The target was the DUF5067 domain-containing protein of Furfurilactobacillus siliginis.

Target sequence: MTVALLVTVVILTGCGQQNNSSHQHKAVPKQTQPQSVTFTKQTLKTTQGTIKLGTPRLVASALPNRQQFLIPYTFHNTSKKQLVPDDTWTKYISATQAGQSLTTGSLSITGGNSDTDNDAINDSVSPVDAGQTKTVGAMYKVNPTAGPVTLIVKAHQKIIGKLPLPLPAN

Starting nanobody, numbered sequentially along the chain: QVQLVESGGALVQPGGSLRLSCAASGFTISGGHLRWYRQAPGKEREWVAGMYVNGGSPSYEDSVKGRFTISRDDARNTVYLQMNSLKPEDTAVYYCNVFDFNHYWGQGTQVTVSS

Co-folded model of the target and the binder:
């Protein structure tokens, strides 16, 4: 008597199918759909961790003609093992600018303007315990006049997201 | 000519010890985060140990705590991993990583723990 109402819906579905038989034999196992990796609303959910993007900014570089593009993010470790946020980032995310692949940035020898930026970069390469969340950062060397930085998110050899990030105005 | 070269991997019996070395050339390790990773057959590479610029004590993956010790010798520009009480599940290719302004990776050294 319990879920028989779904069976009556089947009866009413006049699709030429007699589904009285709620013996659609079961919930289909998810075996043909692996645990999905998704990128929506600036949030990357993976099988081991969740990355939520923060607001990017330009920071000073040790090189006089370059600025670095700092992308803060939270990393939530959803696994049962210690994980390093940057390992998850580099597994799924790459960056381009004007069609050119970007490399990781250098810290300025004068530092960023805050200890928070230095801590975020250092913490991105340190372990996060199971179930914990940490605010960290990714950094790229950029040309400040070559237009937006585009993040490319890939999973299973397929692009699942592209996110253009505008450079802050001068 | 920037290079990291791991050495010291060997076949050992369970309970044995090994010391891995990672020699850097073309850059200095002194300002970088120092890390060891391993990759067992058929598995993804996983973090094992790290010694961090702004951190206090070194950090270790739970299964190696108390058995493995990361260290450095800045004069020799070398990172070490002392591995004691080795177990068959420690069998892997071990890679060192130095993160300074760039990620530097070695090519790995094979450790096999088997009777």
């Amino acid at each position: 008597m319990t879920v028989a109402l779904l069976v009556t819906v089947v009866i009413l579905t006049g699709c030429g199918q007699q589904n009285n038989s709620s013996h659609q034999h079961k919930a289909v196992p998810k075996q043909t759909q692996p645990q999905s990796v998704t990128f929506t609303k600036q949030t990357l959910k993976t099988t081991q961790g969740t990355i939520k993007l923060g607001t990017p900014r330009l920071v000073a570089s040790a090189l006089p003609n370059r600025q670095q593009f700092l992308i803060p993010y939270t990393f939530h470790n959803t696994s049962k093992k210690q994980l390093v946020p940057d390992d998850t980032w580099t597994k799924y995310i790459s960056a381009t600018q004007a069609g050119q692949s970007l490399t990781t940035g250098s810290l300025s020898i004068t530092g960023g303007n805050s200890d928070t930026d230095n801590d975020a970069i250092n913490d991105s390469v340190s372990p996060v315990d199971a179930g914990q969340t940490k605010t960290v950062g990714a950094m790229y060397k950029v040309n400040p006049t070559a237009g937006p930085v585009t993040l490319i998110v890939k999973a299973h050899q397929k692009i699942i997201g592209k996110l253009p990030l505008p450079l802050p105005a001068n | 000519q920037v290079q990291l070269v791991e050495s010291g991997g060997a076949l050992v019996q369970p309970g044995g010890s090994l010391r891995l070395s990672c020699a850097a050339s073309g850059f200095t390790i002194s300002g970088g985060h120092l890390r060891w990773y391993r990759q067992a057959p058929g598995k993804e590479r996983e973090w094992v140990a790290g010694m961090y610029v702004n951190g206090g004590s070194p950090s270790y993956e739970d299964s190696v705590k108390g058995r493995f010790t990361i260290s450095r010798d800045d004069a020799r520009n070398t990172v070490y991993l002392q591995m004691n009480s080795l177990k068959p599940e420690d069998t892997a290719v071990y890679y060192c990583n130095v993160f300074d302004f760039n990620h530097y990776w070695g090519q790995g050294t094979q450790v096999t723990v088997s009777s």

All structures and binding changes described here were computed, not measured.

## Variant 1: Phe99 and Phe101

Leucine in place of Phe99 and serine in place of Phe101, both in the binder's CDR3, left predicted binding about unchanged. The rings had rested against the target's Val125 and Ser106, respectively, whereas the smaller side chains only grazed the surface. The pose shifted, trading some hydrogen bonds for others, which may have offset the lost packing. The starting design was kept.

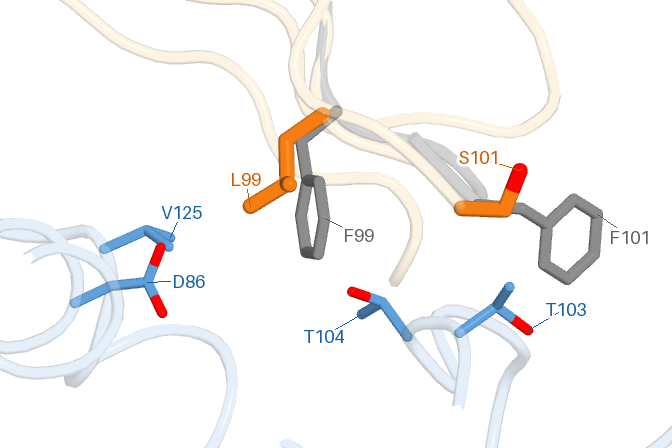
Leu99 and Ser101 (orange) with the old side chains (gray, overlaid on the new pose) and target residues Asp86, Thr103, Thr104 and Val125 (blue). The close-ups each come from a single predicted structure, whose polar contacts are dashed; the text goes by what most predictions agree on, which may be fewer bonds.

## Variant 2: Tyr52 and Phe99

Aspartate in place of Tyr52 and leucine in place of Phe99 made a far poorer predicted binder, with no reliable pose. Tyr52, in CDR2, had covered the target's Val125 and Ser126 and hydrogen-bonded to the Val125 backbone. Since Leu99 had been tolerated in variant 1, suspicion fell on the short, charged aspartate.

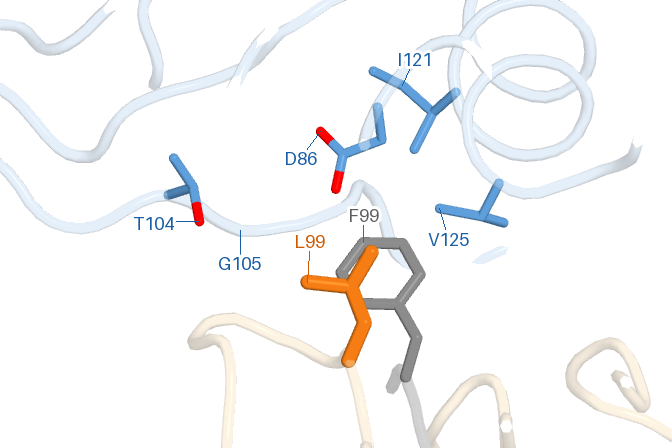
Leucine in place of Phe99, with target residues Asp86, Thr104, Gly105, Ile121 and Val125.

## Variant 3: Gly32 and Phe101

With alanine in place of Gly32 and glycine in place of Phe101, the nanobody was a better predicted binder. Position 32, in CDR1, made no lasting contact either way. Gly101 gave up packing against the target's Ser106 but formed a backbone hydrogen bond to Thr104, perhaps because a flexible residue let the loop approach differently. Both substitutions were carried forward.

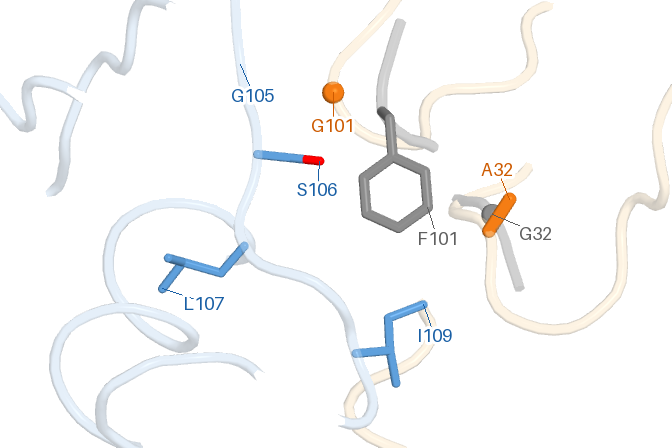
Gly101 and Ala32, with target residues Gly105, Ser106, Leu107 and Ile109.

## Variant 4: Tyr52 and Gly101

Threonine in place of Tyr52 and leucine in place of Gly101 gave a poorer predicted binder than the best design so far. Thr52 lay against the target's Asn122 instead of Val125 and Ser126, and Leu101 exchanged the bond to Thr104 for packing on Lys141. The binder's His33 and Arg35 also lost hydrogen bonds, and a new salt bridge from Arg35 to the target's Asp86 apparently did not compensate.

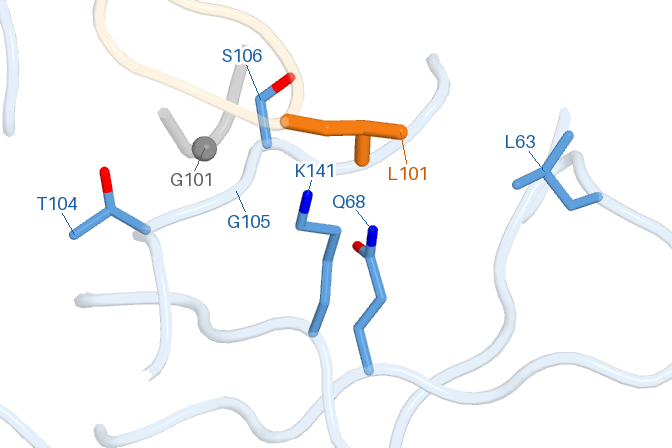
Leucine in place of Gly101, old binder overlaid on the new pose, near target residues Thr104, Gly105, Ser106 and Lys141.

## Variant 5: His33 and Asn54

A far poorer predicted binder resulted from leucine in place of His33 and glutamine in place of Asn54. His33, in CDR1, had hydrogen-bonded to the target's Asn122 and packed against it and Val125, while Asn54 had only brushed Asn122. Leucine's side chain cannot make that bond, but without a dependable pose the cause remained uncertain.

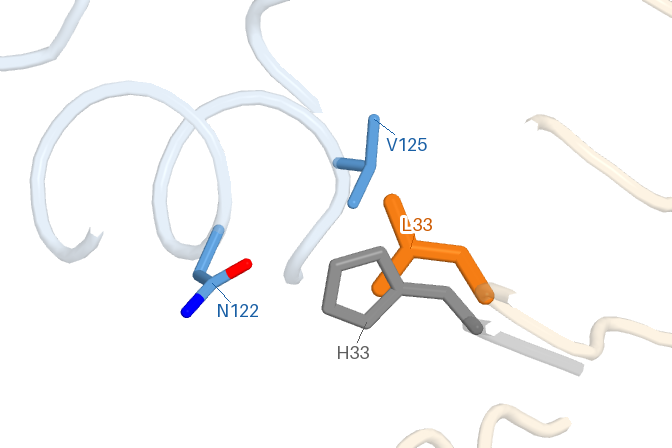
Leucine in place of His33, overlaid on the earlier pose, with target residues Asn122 and Val125.

## Variant 6: Gly55 and Asn102

Lysine in place of Gly55 and aspartate in place of Asn102 produced a better predicted binder, which became the best design so far. Lys55 just reached the target's Ser126, where glycine had made no steady contact. Asp102, like the asparagine, lightly touched the target's Thr104 and Lys141, and now also Gly105 and Ser106. A negative charge near Lys141 may have helped, though such faint contacts explained little.

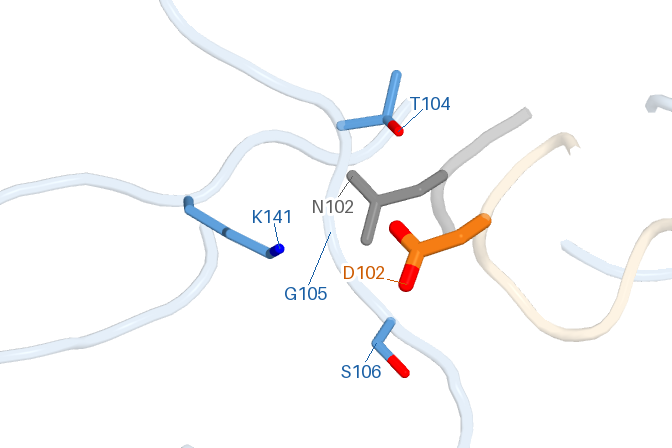
Aspartate in place of Asn102, with target residues Thr104, Gly105, Ser106 and Lys141.

## Variant 7: Asp100 and Gly101

The variant with isoleucine in place of Asp100 and phenylalanine in place of Gly101 was neither a better nor a poorer predicted binder, and was not kept. In a shifted pose, Ile100 lost aspartate's faint contact with the target's Ser106 and Leu107, and Phe101 skimmed that stretch much as glycine had. The added hydrophobic bulk seemed to find nowhere to settle.

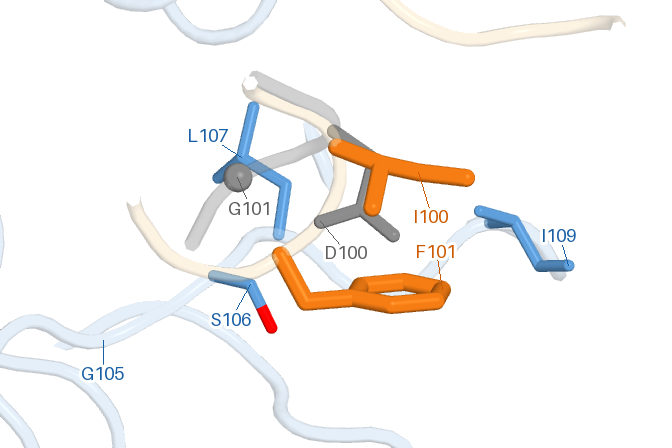
Ile100 and Phe101, with target residues Gly105, Ser106, Leu107 and Ile109.

## Variant 8: Arg35 and Tyr52

Isoleucine in place of Arg35 and histidine in place of Tyr52 yielded a far poorer predicted binder. Both original residues had hydrogen-bonded to the backbone of the target's Val125. Ile35 kept only the packing there, and His52 left Val125, Ser126 and Pro127 to bond with Asn122. As the pose moved, the binder's framework lost its contacts with the target's Lys81 and Gln82.

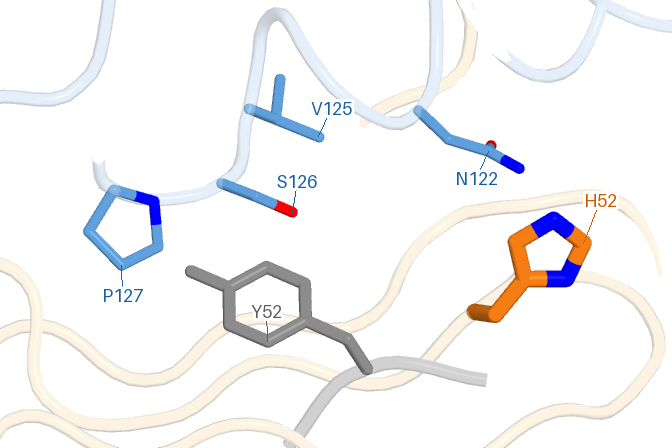
Histidine in place of Tyr52, with target residues Asn122, Val125, Ser126 and Pro127.

## Variant 9: Tyr52 and Phe99

With threonine in place of Tyr52 and leucine in place of Phe99, the design was a much poorer predicted binder. Thr52 again lay against the target's Asn122, and Leu99 lost the ring's packing on Ile121 and Val125. The pose shifted and the binder's Arg35 also left Val125. Shrinking both aromatic residues probably left too little around that valine.

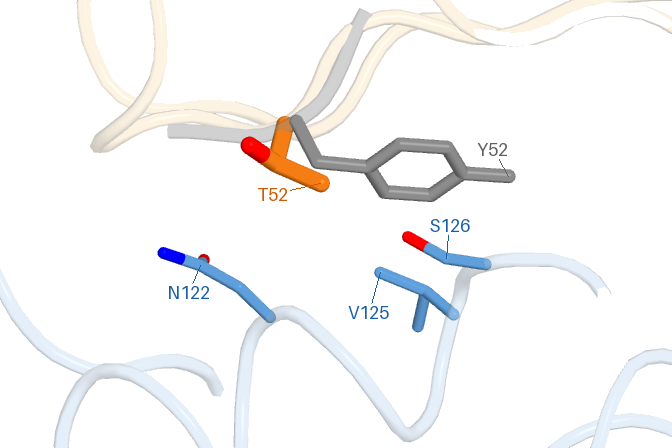
Threonine in place of Tyr52, old binder overlaid on the new pose, with target residues Asn122, Val125 and Ser126.

## Variant 10: Tyr52 and Asp100

Leucine in place of Tyr52, together with serine in place of Asp100, made a far poorer predicted binder. Leu52 still packed on the target's Val125 but, in an altered pose, lost the hydrogen bond and the contacts with Ser126 and Pro127. Position 100 touched the target only lightly before and after, suggesting that hydrophobicity alone could not replace tyrosine's broad ring.

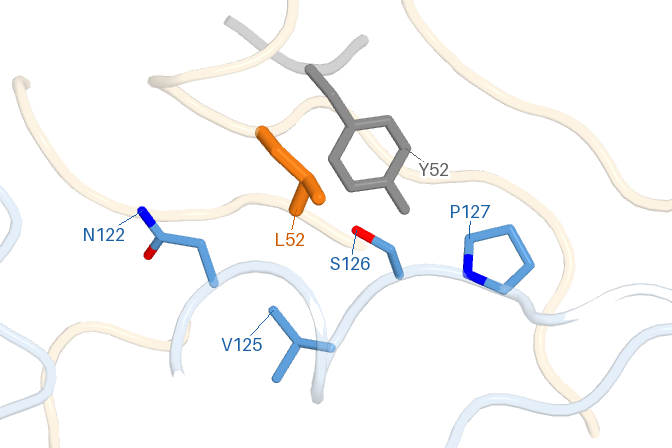
Leucine in place of Tyr52, with target residues Asn122, Val125, Ser126 and Pro127.

## Variant 11: Arg35 and Lys55

The nanobody became a much poorer predicted binder with glutamine in place of Arg35 and aspartate in place of Lys55. Gln35 only grazed the target's Val84 and Val125, without arginine's packing or hydrogen bond, and Asp55 lost the light touch on Ser126. The binder's Tyr52 also moved from Val125 and Pro127 to Asn122 and Asp123, hinting that the residues around Val125 supported one another.

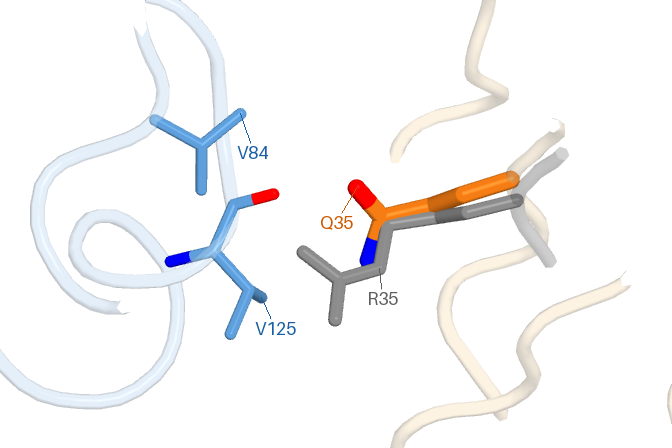
Glutamine in place of Arg35, with target residues Val84 and Val125.

## Variant 12: Arg35 and Lys55

Glutamine in place of Arg35 and glycine in place of Lys55 gave a far poorer predicted binder that could not be placed reliably. Earlier designs had docked with Gly55, so the likelier cause was the loss of arginine's hold on the target's Val125.

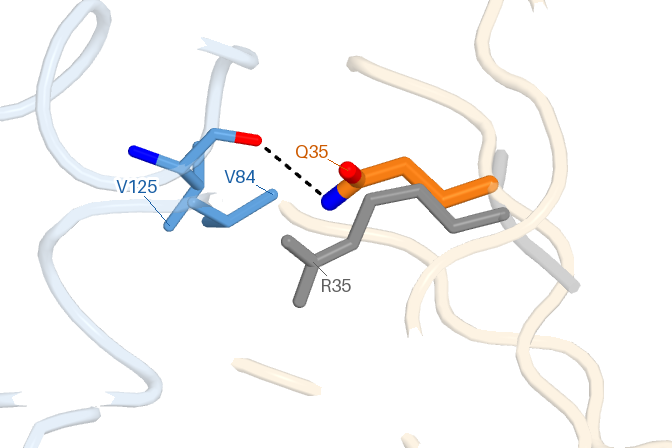
Glutamine in place of Arg35, shown with the target's Val84 and Val125.

## Variant 13: His33 and Asp100

Asparagine in place of His33 and glutamine in place of Asp100 made a better predicted binder. Asn33 preserved the hydrogen bond to the target's Asn122 and the packing on Val125, while Gln100 turned a glancing contact into a backbone-to-backbone hydrogen bond with Leu107. The binder's Val53, Asn54 and Ser59 engaged the target's Asn122, Asp123 and Pro127, respectively, possibly outweighing the loss of Tyr52's hydrogen bond. Both substitutions entered the best design so far.

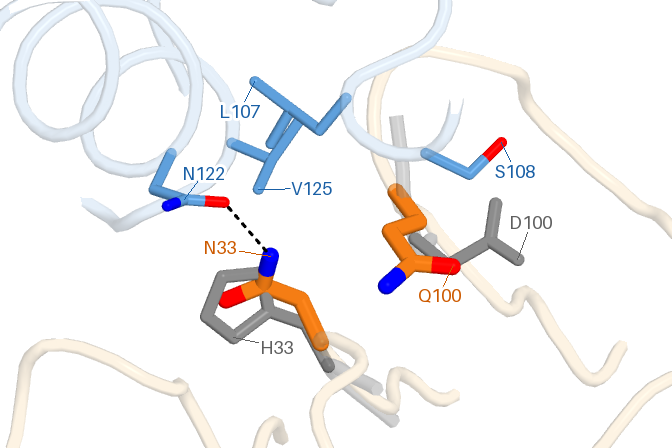
Asn33 and Gln100, with target residues Leu107, Ser108, Asn122 and Val125.

## Variant 14: Arg35 and Asp102

Leucine in place of Arg35 and threonine in place of Asp102 gave an about equally good predicted binder, which was not adopted. Leu35 packed on the target's Val125 without arginine's hydrogen bond, while the binder's Tyr52 regained its own bond there. Thr102 still bonded to the target's Thr104 but lacked the contacts Asp102 had by then formed with Gly105, Ser106 and Lys141. Neither original charge appeared essential in this combination.

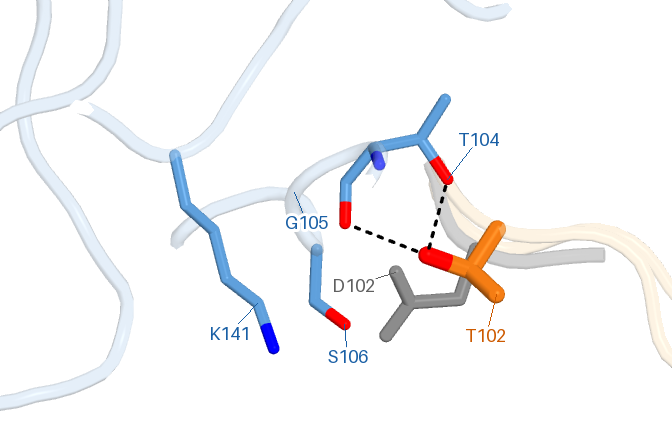
Threonine in place of Asp102, with target residues Thr104, Gly105, Ser106 and Lys141.

## Variant 15: Tyr52 and Phe99

A far poorer predicted binder came from aspartate in place of Tyr52 and tryptophan in place of Phe99. Asp52 hydrogen-bonded to the target's Ser126 but lost tyrosine's packing. Trp99 added Asn122 to phenylalanine's contacts with the target's Ile121 and Val125, while the binder's Asn33 and Val53 lost theirs with Asn122. Crowding by the larger ring may have compounded the loss of tyrosine.

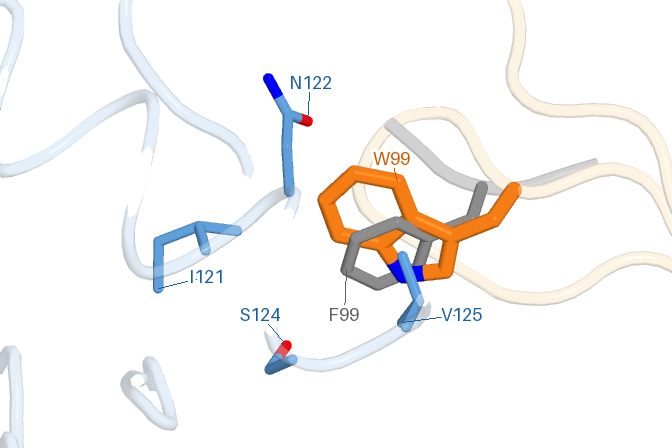
Tryptophan in place of Phe99, with target residues Ile121, Asn122, Ser124 and Val125.

## Variant 16: Tyr52 and Asn54

With threonine in place of Tyr52 and glutamine in place of Asn54, the variant was a much poorer predicted binder. Thr52 scarcely reached the target's Ser126, and Gln54 merely brushed Asn122 instead of bonding to Asp123. Two framework contacts with the target's Gln82 also vanished, suggesting that the disturbance spread beyond CDR2.

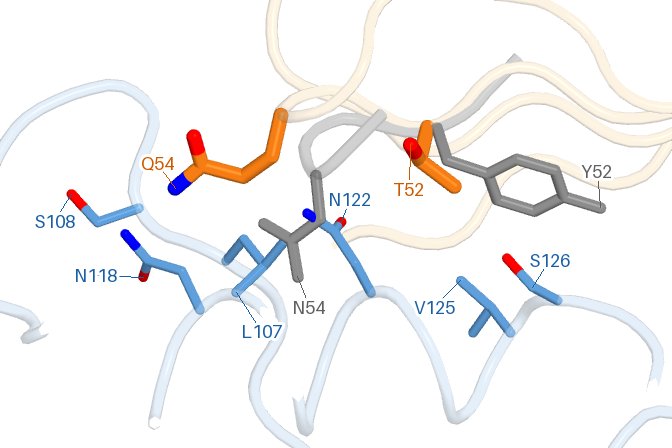
Thr52 and Gln54, old binder overlaid on the new pose, with target residues including Asn122, Val125 and Ser126.

## The final design

Variant 13 was the best overall, a far better predicted binder than the starting design, with a confidently modelled interface. It carried Ala32, Asn33, Lys55, Gln100, Gly101 and Asp102, all introduced in pairs, so their individual contributions remained unknown.

Final sequence: QVQLVESGGALVQPGGSLRLSCAASGFTISGANLRWYRQAPGKEREWVAGMYVNKGSPSYEDSVKGRFTISRDDARNTVYLQMNSLKPEDTAVYYCNVFQGDHYWGQGTQVTVSS

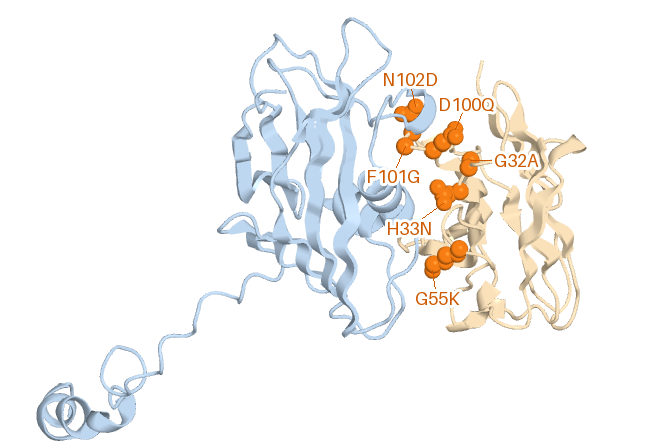
The whole final complex, with the target pale blue, the binder pale orange and the substituted side chains as orange spheres.

## What the predictions favored

The interface centered on the target's Val125, surrounded by binder residues 33, 35, 52 and 99. The predictions favored tyrosine at 52, whose ring spanned the target's Val125 to Pro127; every variant replacing it with aspartate, threonine, histidine or leucine fared worse, though each carried a second substitution. Position 35 seemed to need packing on Val125, from arginine or leucine, while variants with glutamine or isoleucine did poorly. Phenylalanine at 99 was never bettered. Asparagines at 33 and 54 suited the target's polar Asn122 and Asp123, whereas Leu33 and Gln54 appeared only in much poorer predicted binders.

Along the target's Thr104 to Leu107, the predictions favored backbone hydrogen bonding from Gln100, Gly101 and Asp102, with no evident gain from hydrophobic bulk. Asp102 also paired with the target's Lys141, though threonine was tolerated alongside Leu35. The untested framework contacts came chiefly from the binder's Glu44 and Glu46, paired with the target's Lys91 and Lys81, and from Tyr37 and Trp47, against Asp87 and Val84. Above all, the predictions disfavored stripping away the packing around Val125.